The target is a glutaredoxin domain-containing protein from Negativicutes: MKKITVLYMDGCPYCRNAARAMDELEKAYSAYEAVPVEWIEETREGEKAQAFAKEYYYVPSMFVDGAKLYEAKPGESYEECKRCVEAVFQAAVD

The starting binder is an antibody Fv: VH: QVQLQQSGPRLVRPSQTLSLTCAISGDSVTGSHVAWSWIRQSPSRGLEWLGRTIYRRPWADDYAVSVKSRITVNPDTSRNQFTLQLNSVTPEDTALYYCAREPQPDGNYTFYFDYWGQGTLVTVSS VL: QSALTQPASVSGSPGQSITISCTGTSSDEGLMDLVSWYQQHPDKAPKVLLYEASKRPSGVSSRFSGSKSGNTASLTISGLQAEDQADYHCSSVTLDGLVVFGGGTKLTVL

Structure prediction before any mutation:
Amino acid sequence: MKKITVLYMDGCPYCRNAARAMDELEKAYSAYEAVPVEWIEETREGEKAQAFAKEYYYVPSMFVDGAKLYEAKPGESYEECKRCVEAVFQAAVD
Amino acid sequence: QVQLQQSGPRLVRPSQTLSLTCAISGDSVTGSHVAWSWIRQSPSRGLEWLGRTIYRRPWADDYAVSVKSRITVNPDTSRNQFTLQLNSVTPEDTALYYCAREPQPDGNYTFYFDYWGQGTLVTVSS
Amino acid sequence: QSALTQPASVSGSPGQSITISCTGTSSDEGLMDLVSWYQQHPDKAPKVLLYEASKRPSGVSSRFSGSKSGNTASLTISGLQAEDQADYHCSSVTLDGLVVFGGGTKLTVL
């Protein structure tokens, strides 16, 4: 299984949606619970975030093996977020 | 207090480049979580957002589809300002041009303009 | 949102409440949660009244309130005053974060 890396910002409601979606999916599926997840706050952890800086614009953005698999969009619903986060988990367990 | 002071020519000939400058006081053009935008207004089209620049490691720019082939918004960190360059102007580019600050108070994109420059009426005619 | 529709004009009497609508053409109702509203007096730059549909910046009167239902955002001005006579603009964004403005609404206070 592969690590999910999440770029985020404190206070971002899209990031809270993604965190909630991950929690719900982890509780529903033990395979997803086993996936390692690293959360990088782009301001406080700017040095870590710099490795991804040319690859994303919106937060949250999620990476697996250096590929961006999800980036939130303006106006995105919780249900859209959860579908996208599940696809990221599926890529990580493959 | 944030103030935006515009400067630039008020008459531009067709096919030339329109260039305007927005000087920032009370904030920094490289400030985190703040974008810097140009917006214009005409009687026929109302308010029309043209583009923005934002410092997000590196600079990122977005432009309205209608002008994307002709526009550049440039930050100038040494003078704490940003500029609009609009190439190949026609009389349809005649408008009142504003610069504006676009804050992101929740650490994401909120897409509103809290401080505006005074406006520059630019006439494009021969 | 590719376009935003506002009524061309509205009117009201001092002390009344009025509402100005801003309707998107996109089926993505989530973009209407990102609507902002501006007041513009003659020969003045616009001034922000609301953002994210209903949030009011510091210094803006509580007489201005906002709401969203489906693909329509609304600005409500309560306790209408003569100085409220102005143009009112809404804005939202496309899915790519490109800003769009409505056509504007002229408010007349009678």

Heavy and light chain residues carry the prefixes H: and L:, target residues carry none, and numbering is sequential along each chain. All structures and binding effects are computed rather than measured.

The site consists mostly of target loops. At one side, H:R56 and H:R57 of CDR-H2 form salt bridges with E42, while H:I54, H:A60 and H:D62 meet Y57. At the other, H:F111, L:L31 and L:L34 gather around P74. Elsewhere, H:Y109 rests on Y58 and H:H33 on M9. Each variant is compared with its parent, the best design so far.

L:G30L, in CDR-L1, appears to impair predicted binding. The glycine only grazes G75, and the leucine variant cannot be placed on the target with confidence. The loop may need glycine's small size or backbone freedom.

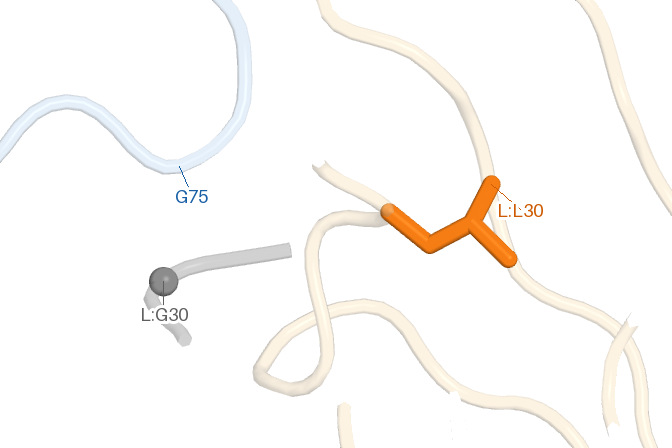
L:G30L near G75, overlaid on the parent's pose, with the old residue gray, the new one orange and the target blue. Throughout, dashed lines are the polar contacts of just the one model drawn; the text goes by what most predictions agree on, which may be fewer bonds.

Carrying L:L34I, also in CDR-L1, the binder is predicted to bind far less well than the parent. Leucine lies against P74, whereas the isoleucine variant yields no reliable pose. The two side chains are isomers, which suggests that shape matters here: isoleucine branches closer to the backbone.

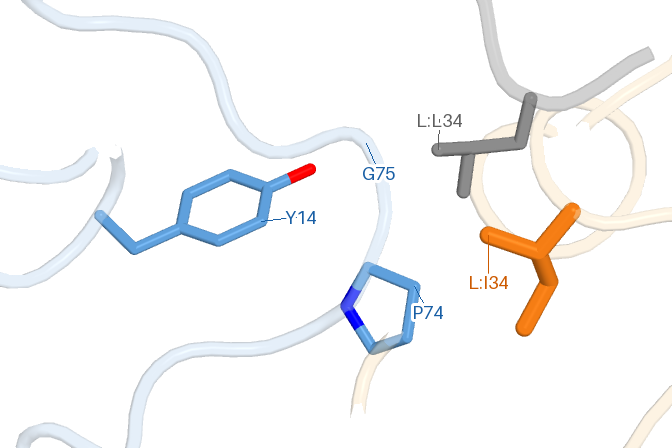
L:L34I beside Y14, P74 and G75.

With H:Y109F, in CDR-H3, the modelled affinity is higher than the parent's. Tyrosine packs against Y58, while phenylalanine also reaches Y14, A72, K73 and P74. Nearby, H:D106 gains contact with P13 and H:N108 with Y58. In this background, losing the hydroxyl may let the ring settle more fully among the target's rings. This variant becomes the parent.

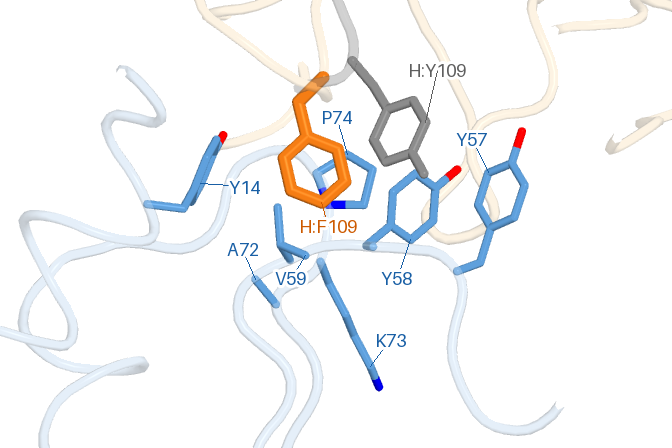
H:Y109F among Y14, Y58, A72, K73 and P74.

H:R57L, in CDR-H2, appears to weaken computed binding. Arginine makes a salt bridge with E42 and hydrogen bonds to the backbone of Y56 and Y57, whereas leucine merely brushes E42, Q50 and A53. On its own, the substitution seems to give up polar bonds for little packing in return.

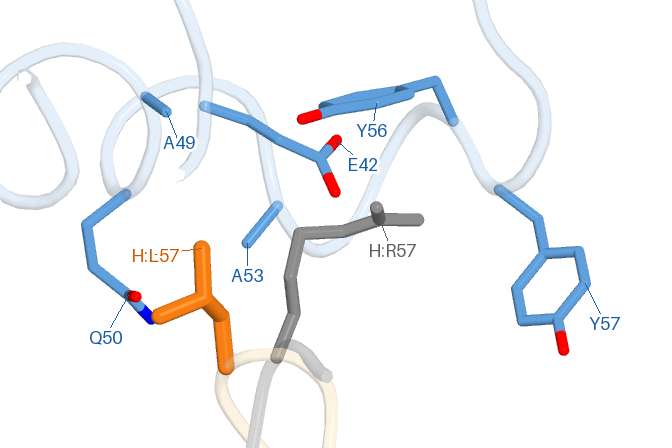
H:R57L near E42, Q50, A53, Y56 and Y57.

Carrying H:F111I, in CDR-H3, the binder is impaired in predicted binding. Phenylalanine rests on P74, but isoleucine makes no lasting contact, and hydrogen bonds from H:R57 and L:D96 also disappear. Aromatic rings stack well on proline, and a shorter, branched side chain probably cannot supply that surface.

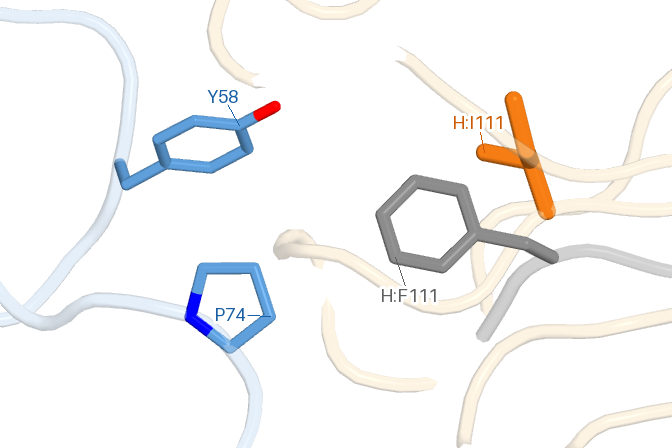
H:F111I beside Y58 and P74.

The variant combining H:F111R with L:L31Y, in CDR-L1, has a far lower expected affinity than the parent. Both original residues pack against P74. Afterward the pose shifts, the arginine only skims Y57 and Y58, and the tyrosine has no consistent partner. Disrupting the nonpolar cluster is a likely cause, although the two effects cannot be separated.

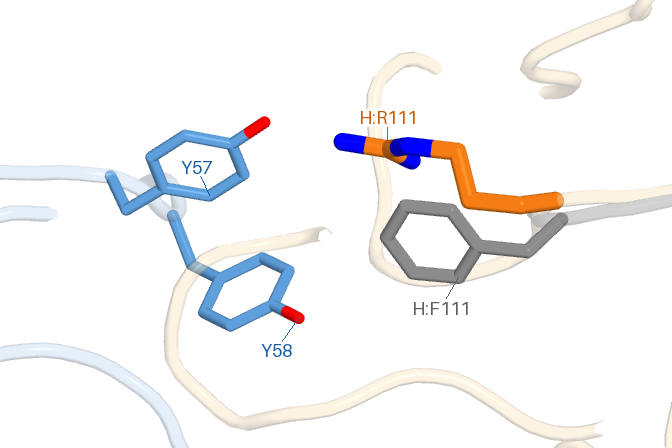
H:F111R near Y57 and Y58, with the parent overlaid on the new pose.

H:R57H appears to reduce modelled binding. Histidine makes only glancing contact with E42 and A53. Being shorter than arginine and mostly uncharged, it presumably cannot maintain the salt bridge or the bonds to the target backbone.

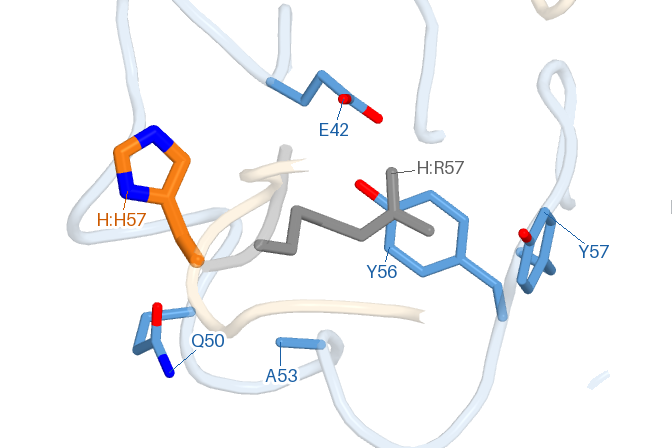
H:R57H near E42, A53, Y56 and Y57.

Carrying H:F109Y and L:G30D, the binder is greatly impaired in predicted binding. The restored tyrosine hydrogen bonds to the V59 backbone but loses A72, K73 and P74, while the aspartate presses against G75. A carboxylate may be costly there without a charged partner, but this variant isolates neither substitution.

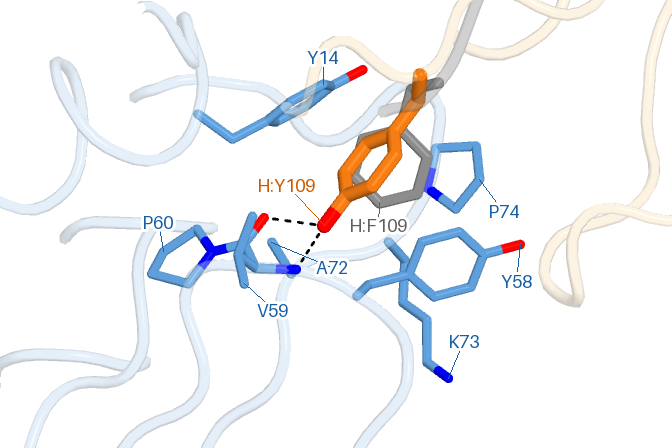
H:F109Y among Y14, Y58, V59 and P74.

With H:R57L and H:P58I together in CDR-H2, the computed affinity is higher than the parent's. Leucine now packs against E42, A49, A53 and Y56, and its backbone hydrogen bonds to Q50. Isoleucine lies on A53 and K54, where proline made no stable contact. Since H:R57L alone fares worse in the same parent, replacing the proline may free the loop to lay both side chains along the target helix, outweighing the lost salt bridge. H:P58I is not tested alone, and the pair is carried forward.

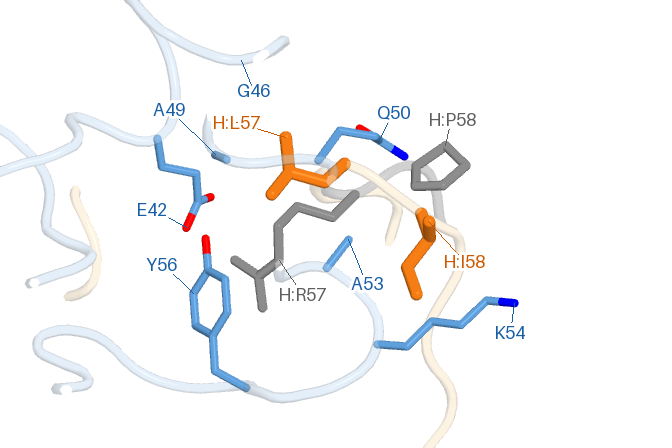
H:R57L and H:P58I beside E42, A49, Q50, A53, K54 and Y56.

H:A60K, in the same loop, appears to improve predicted binding. Lysine retains alanine's contact with Y57 and adds hydrogen bonds to the backbone of A53 and Y56. Its hydrocarbon stem can lie against the ring while its amine reaches carbonyls near the end of the helix, which plausibly explains the gain. This variant becomes the parent.

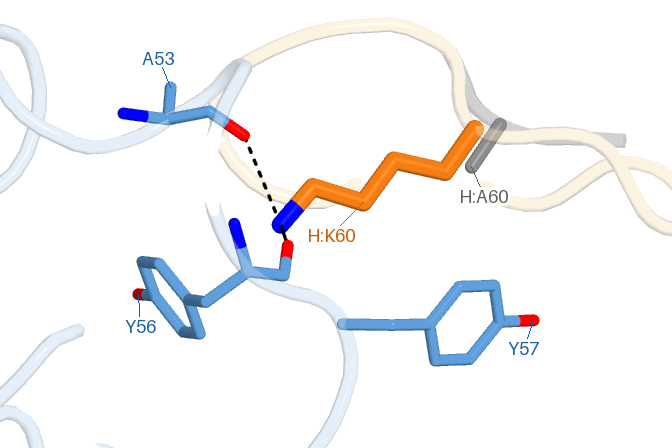
H:A60K beside A53, Y56 and Y57.

Carrying H:F109Y alone, the binder is essentially unchanged in modelled binding. Tyrosine keeps Y14 and Y58 but gives up A72, K73 and P74. The contacts do not explain why phenylalanine's earlier advantage fades in this parent, which keeps H:F109.

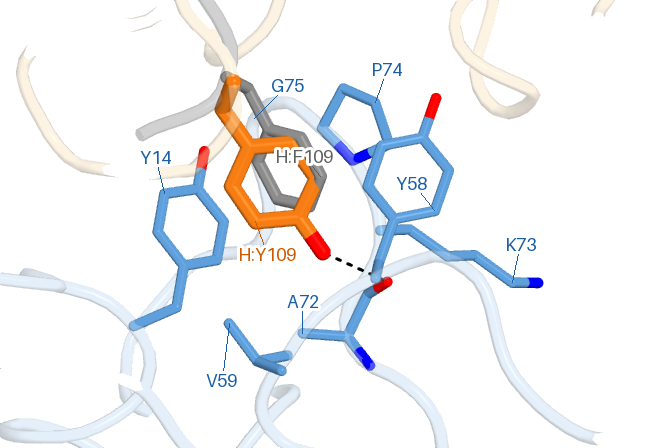
H:F109Y among Y14, Y58, A72, K73 and P74.

With H:H33F, in CDR-H1, the expected affinity is about the same as the parent's. Either ring rests on M9, so histidine's polar atoms seem dispensable. The substitution is not retained.

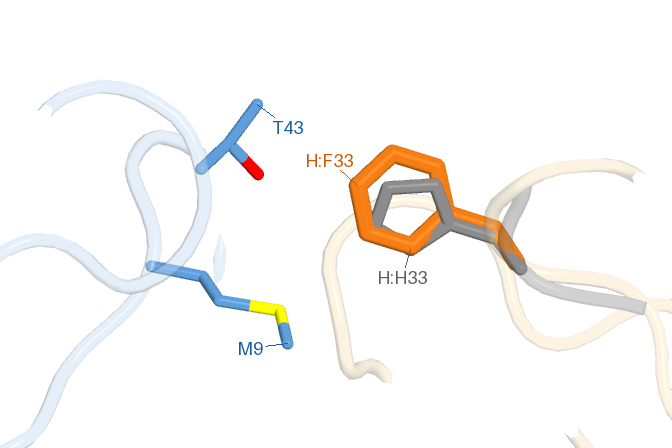
H:H33F beside M9 and T43.

L:D96S, in CDR-L3, appears to have no appreciable effect on predicted binding. Both residues hydrogen bond to Y58 through their own backbone, which probably explains why the side chain matters little.

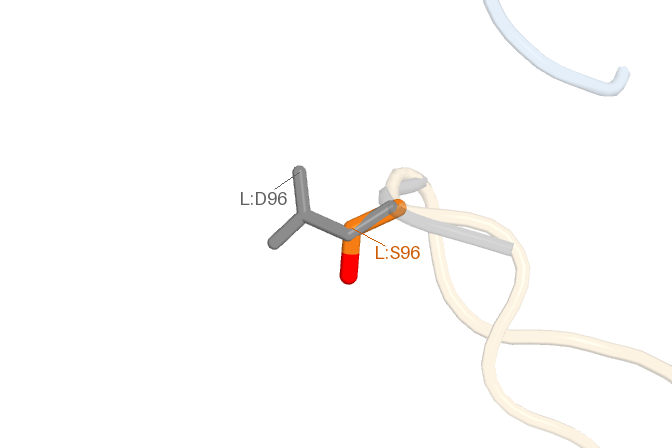
L:D96S, with no target residue close enough to be drawn.

Carrying both H:F109Y and L:D96S, the binder roughly matches the parent in computed binding. Tyrosine trades the contacts with A72, K73 and P74 for a hydrogen bond to the V59 backbone, and serine preserves the bond to Y58. Each substitution is tolerated in the other's presence, but neither is kept.

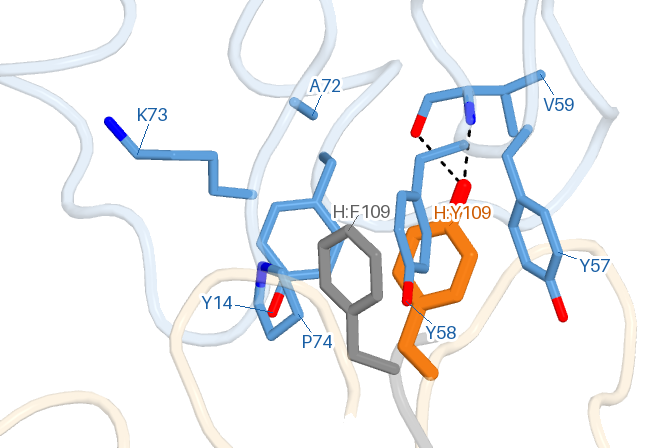
H:F109Y near Y14, Y58, V59 and P74.

With H:R52V, in CDR-H2, the predicted affinity is seemingly the same as the parent's. Both residues only graze Y57, consistent with a peripheral role. Some contacts lapse elsewhere, including the H:D62 hydrogen bond to Y57, while H:R56 gains packing against E42.

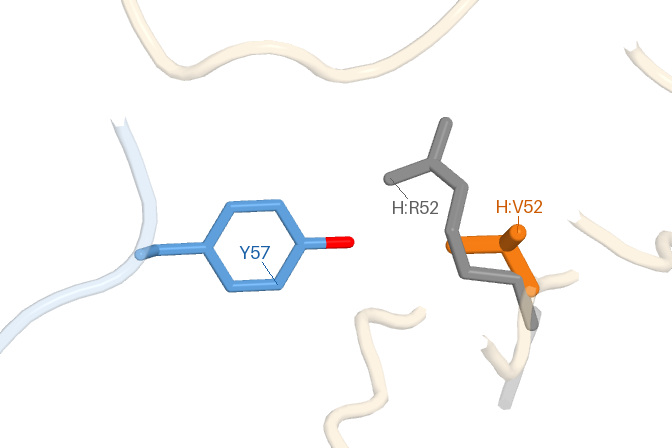
H:R52V beside Y57.

H:F109W appears to leave modelled binding about where it is. Tryptophan, like tyrosine, holds Y14 and Y58 without phenylalanine's other contacts. In this parent, an aromatic ring against those two tyrosines seems sufficient.

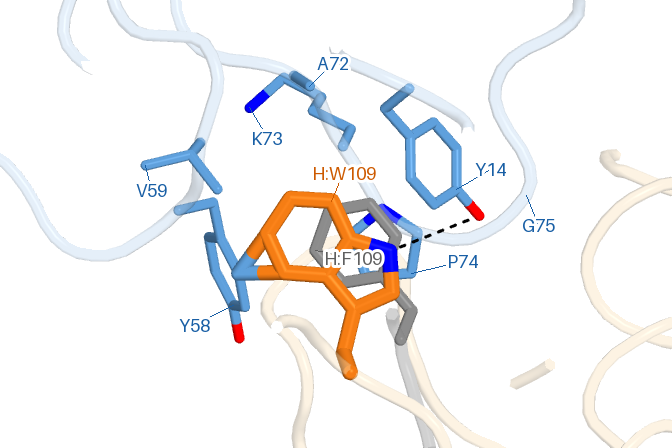
H:F109W among Y14, Y58, A72, K73 and P74.

The best design carries H:R57L, H:P58I, H:A60K and H:Y109F. Its interface is modelled with confidence, and it is predicted to bind far better than the starting Fv.

Its sequence is: VH: QVQLQQSGPRLVRPSQTLSLTCAISGDSVTGSHVAWSWIRQSPSRGLEWLGRTIYRLIWKDDYAVSVKSRITVNPDTSRNQFTLQLNSVTPEDTALYYCAREPQPDGNFTFYFDYWGQGTLVTVSS VL: QSALTQPASVSGSPGQSITISCTGTSSDEGLMDLVSWYQQHPDKAPKVLLYEASKRPSGVSSRFSGSKSGNTASLTISGLQAEDQADYHCSSVTLDGLVVFGGGTKLTVL

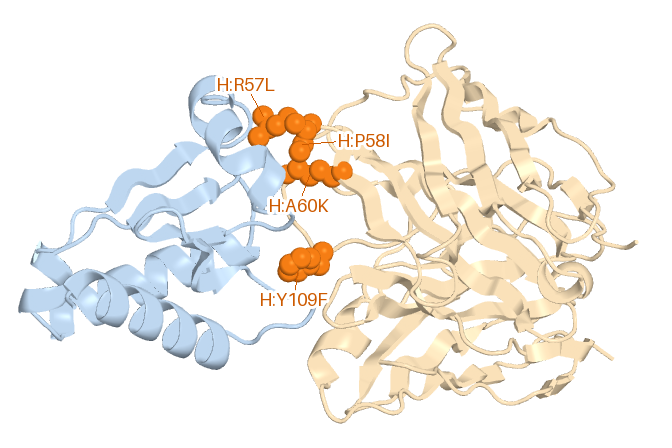
The final complex, with the target pale blue, the binder pale orange and the substituted side chains as orange spheres.

The predictions favor a binder that surrounds P74 with nonpolar side chains, namely phenylalanine at H:111 and leucines at L:31 and L:34. They also favor an aromatic ring at H:109 against Y14 and Y58. Phenylalanine makes the widest contact there, although tyrosine and tryptophan do about as well once CDR-H2 is remodelled.

Along the helix from A49 to K54, the favored arrangement pairs leucine at H:57 with isoleucine at H:58, while lysine at H:60 bonds to the target backbone. H:R56 supplies a salt bridge to E42 and H:D62 a hydrogen bond to Y57, though neither is varied. H:33, H:52 and L:96 tolerate the substitutions tried. The predictions disfavor isoleucine at L:34 or H:111, leucine in place of L:G30, and shorter replacements for H:R57 while H:P58 remains. They strongly disfavor H:F111R combined with L:L31Y, and H:F109Y combined with L:G30D.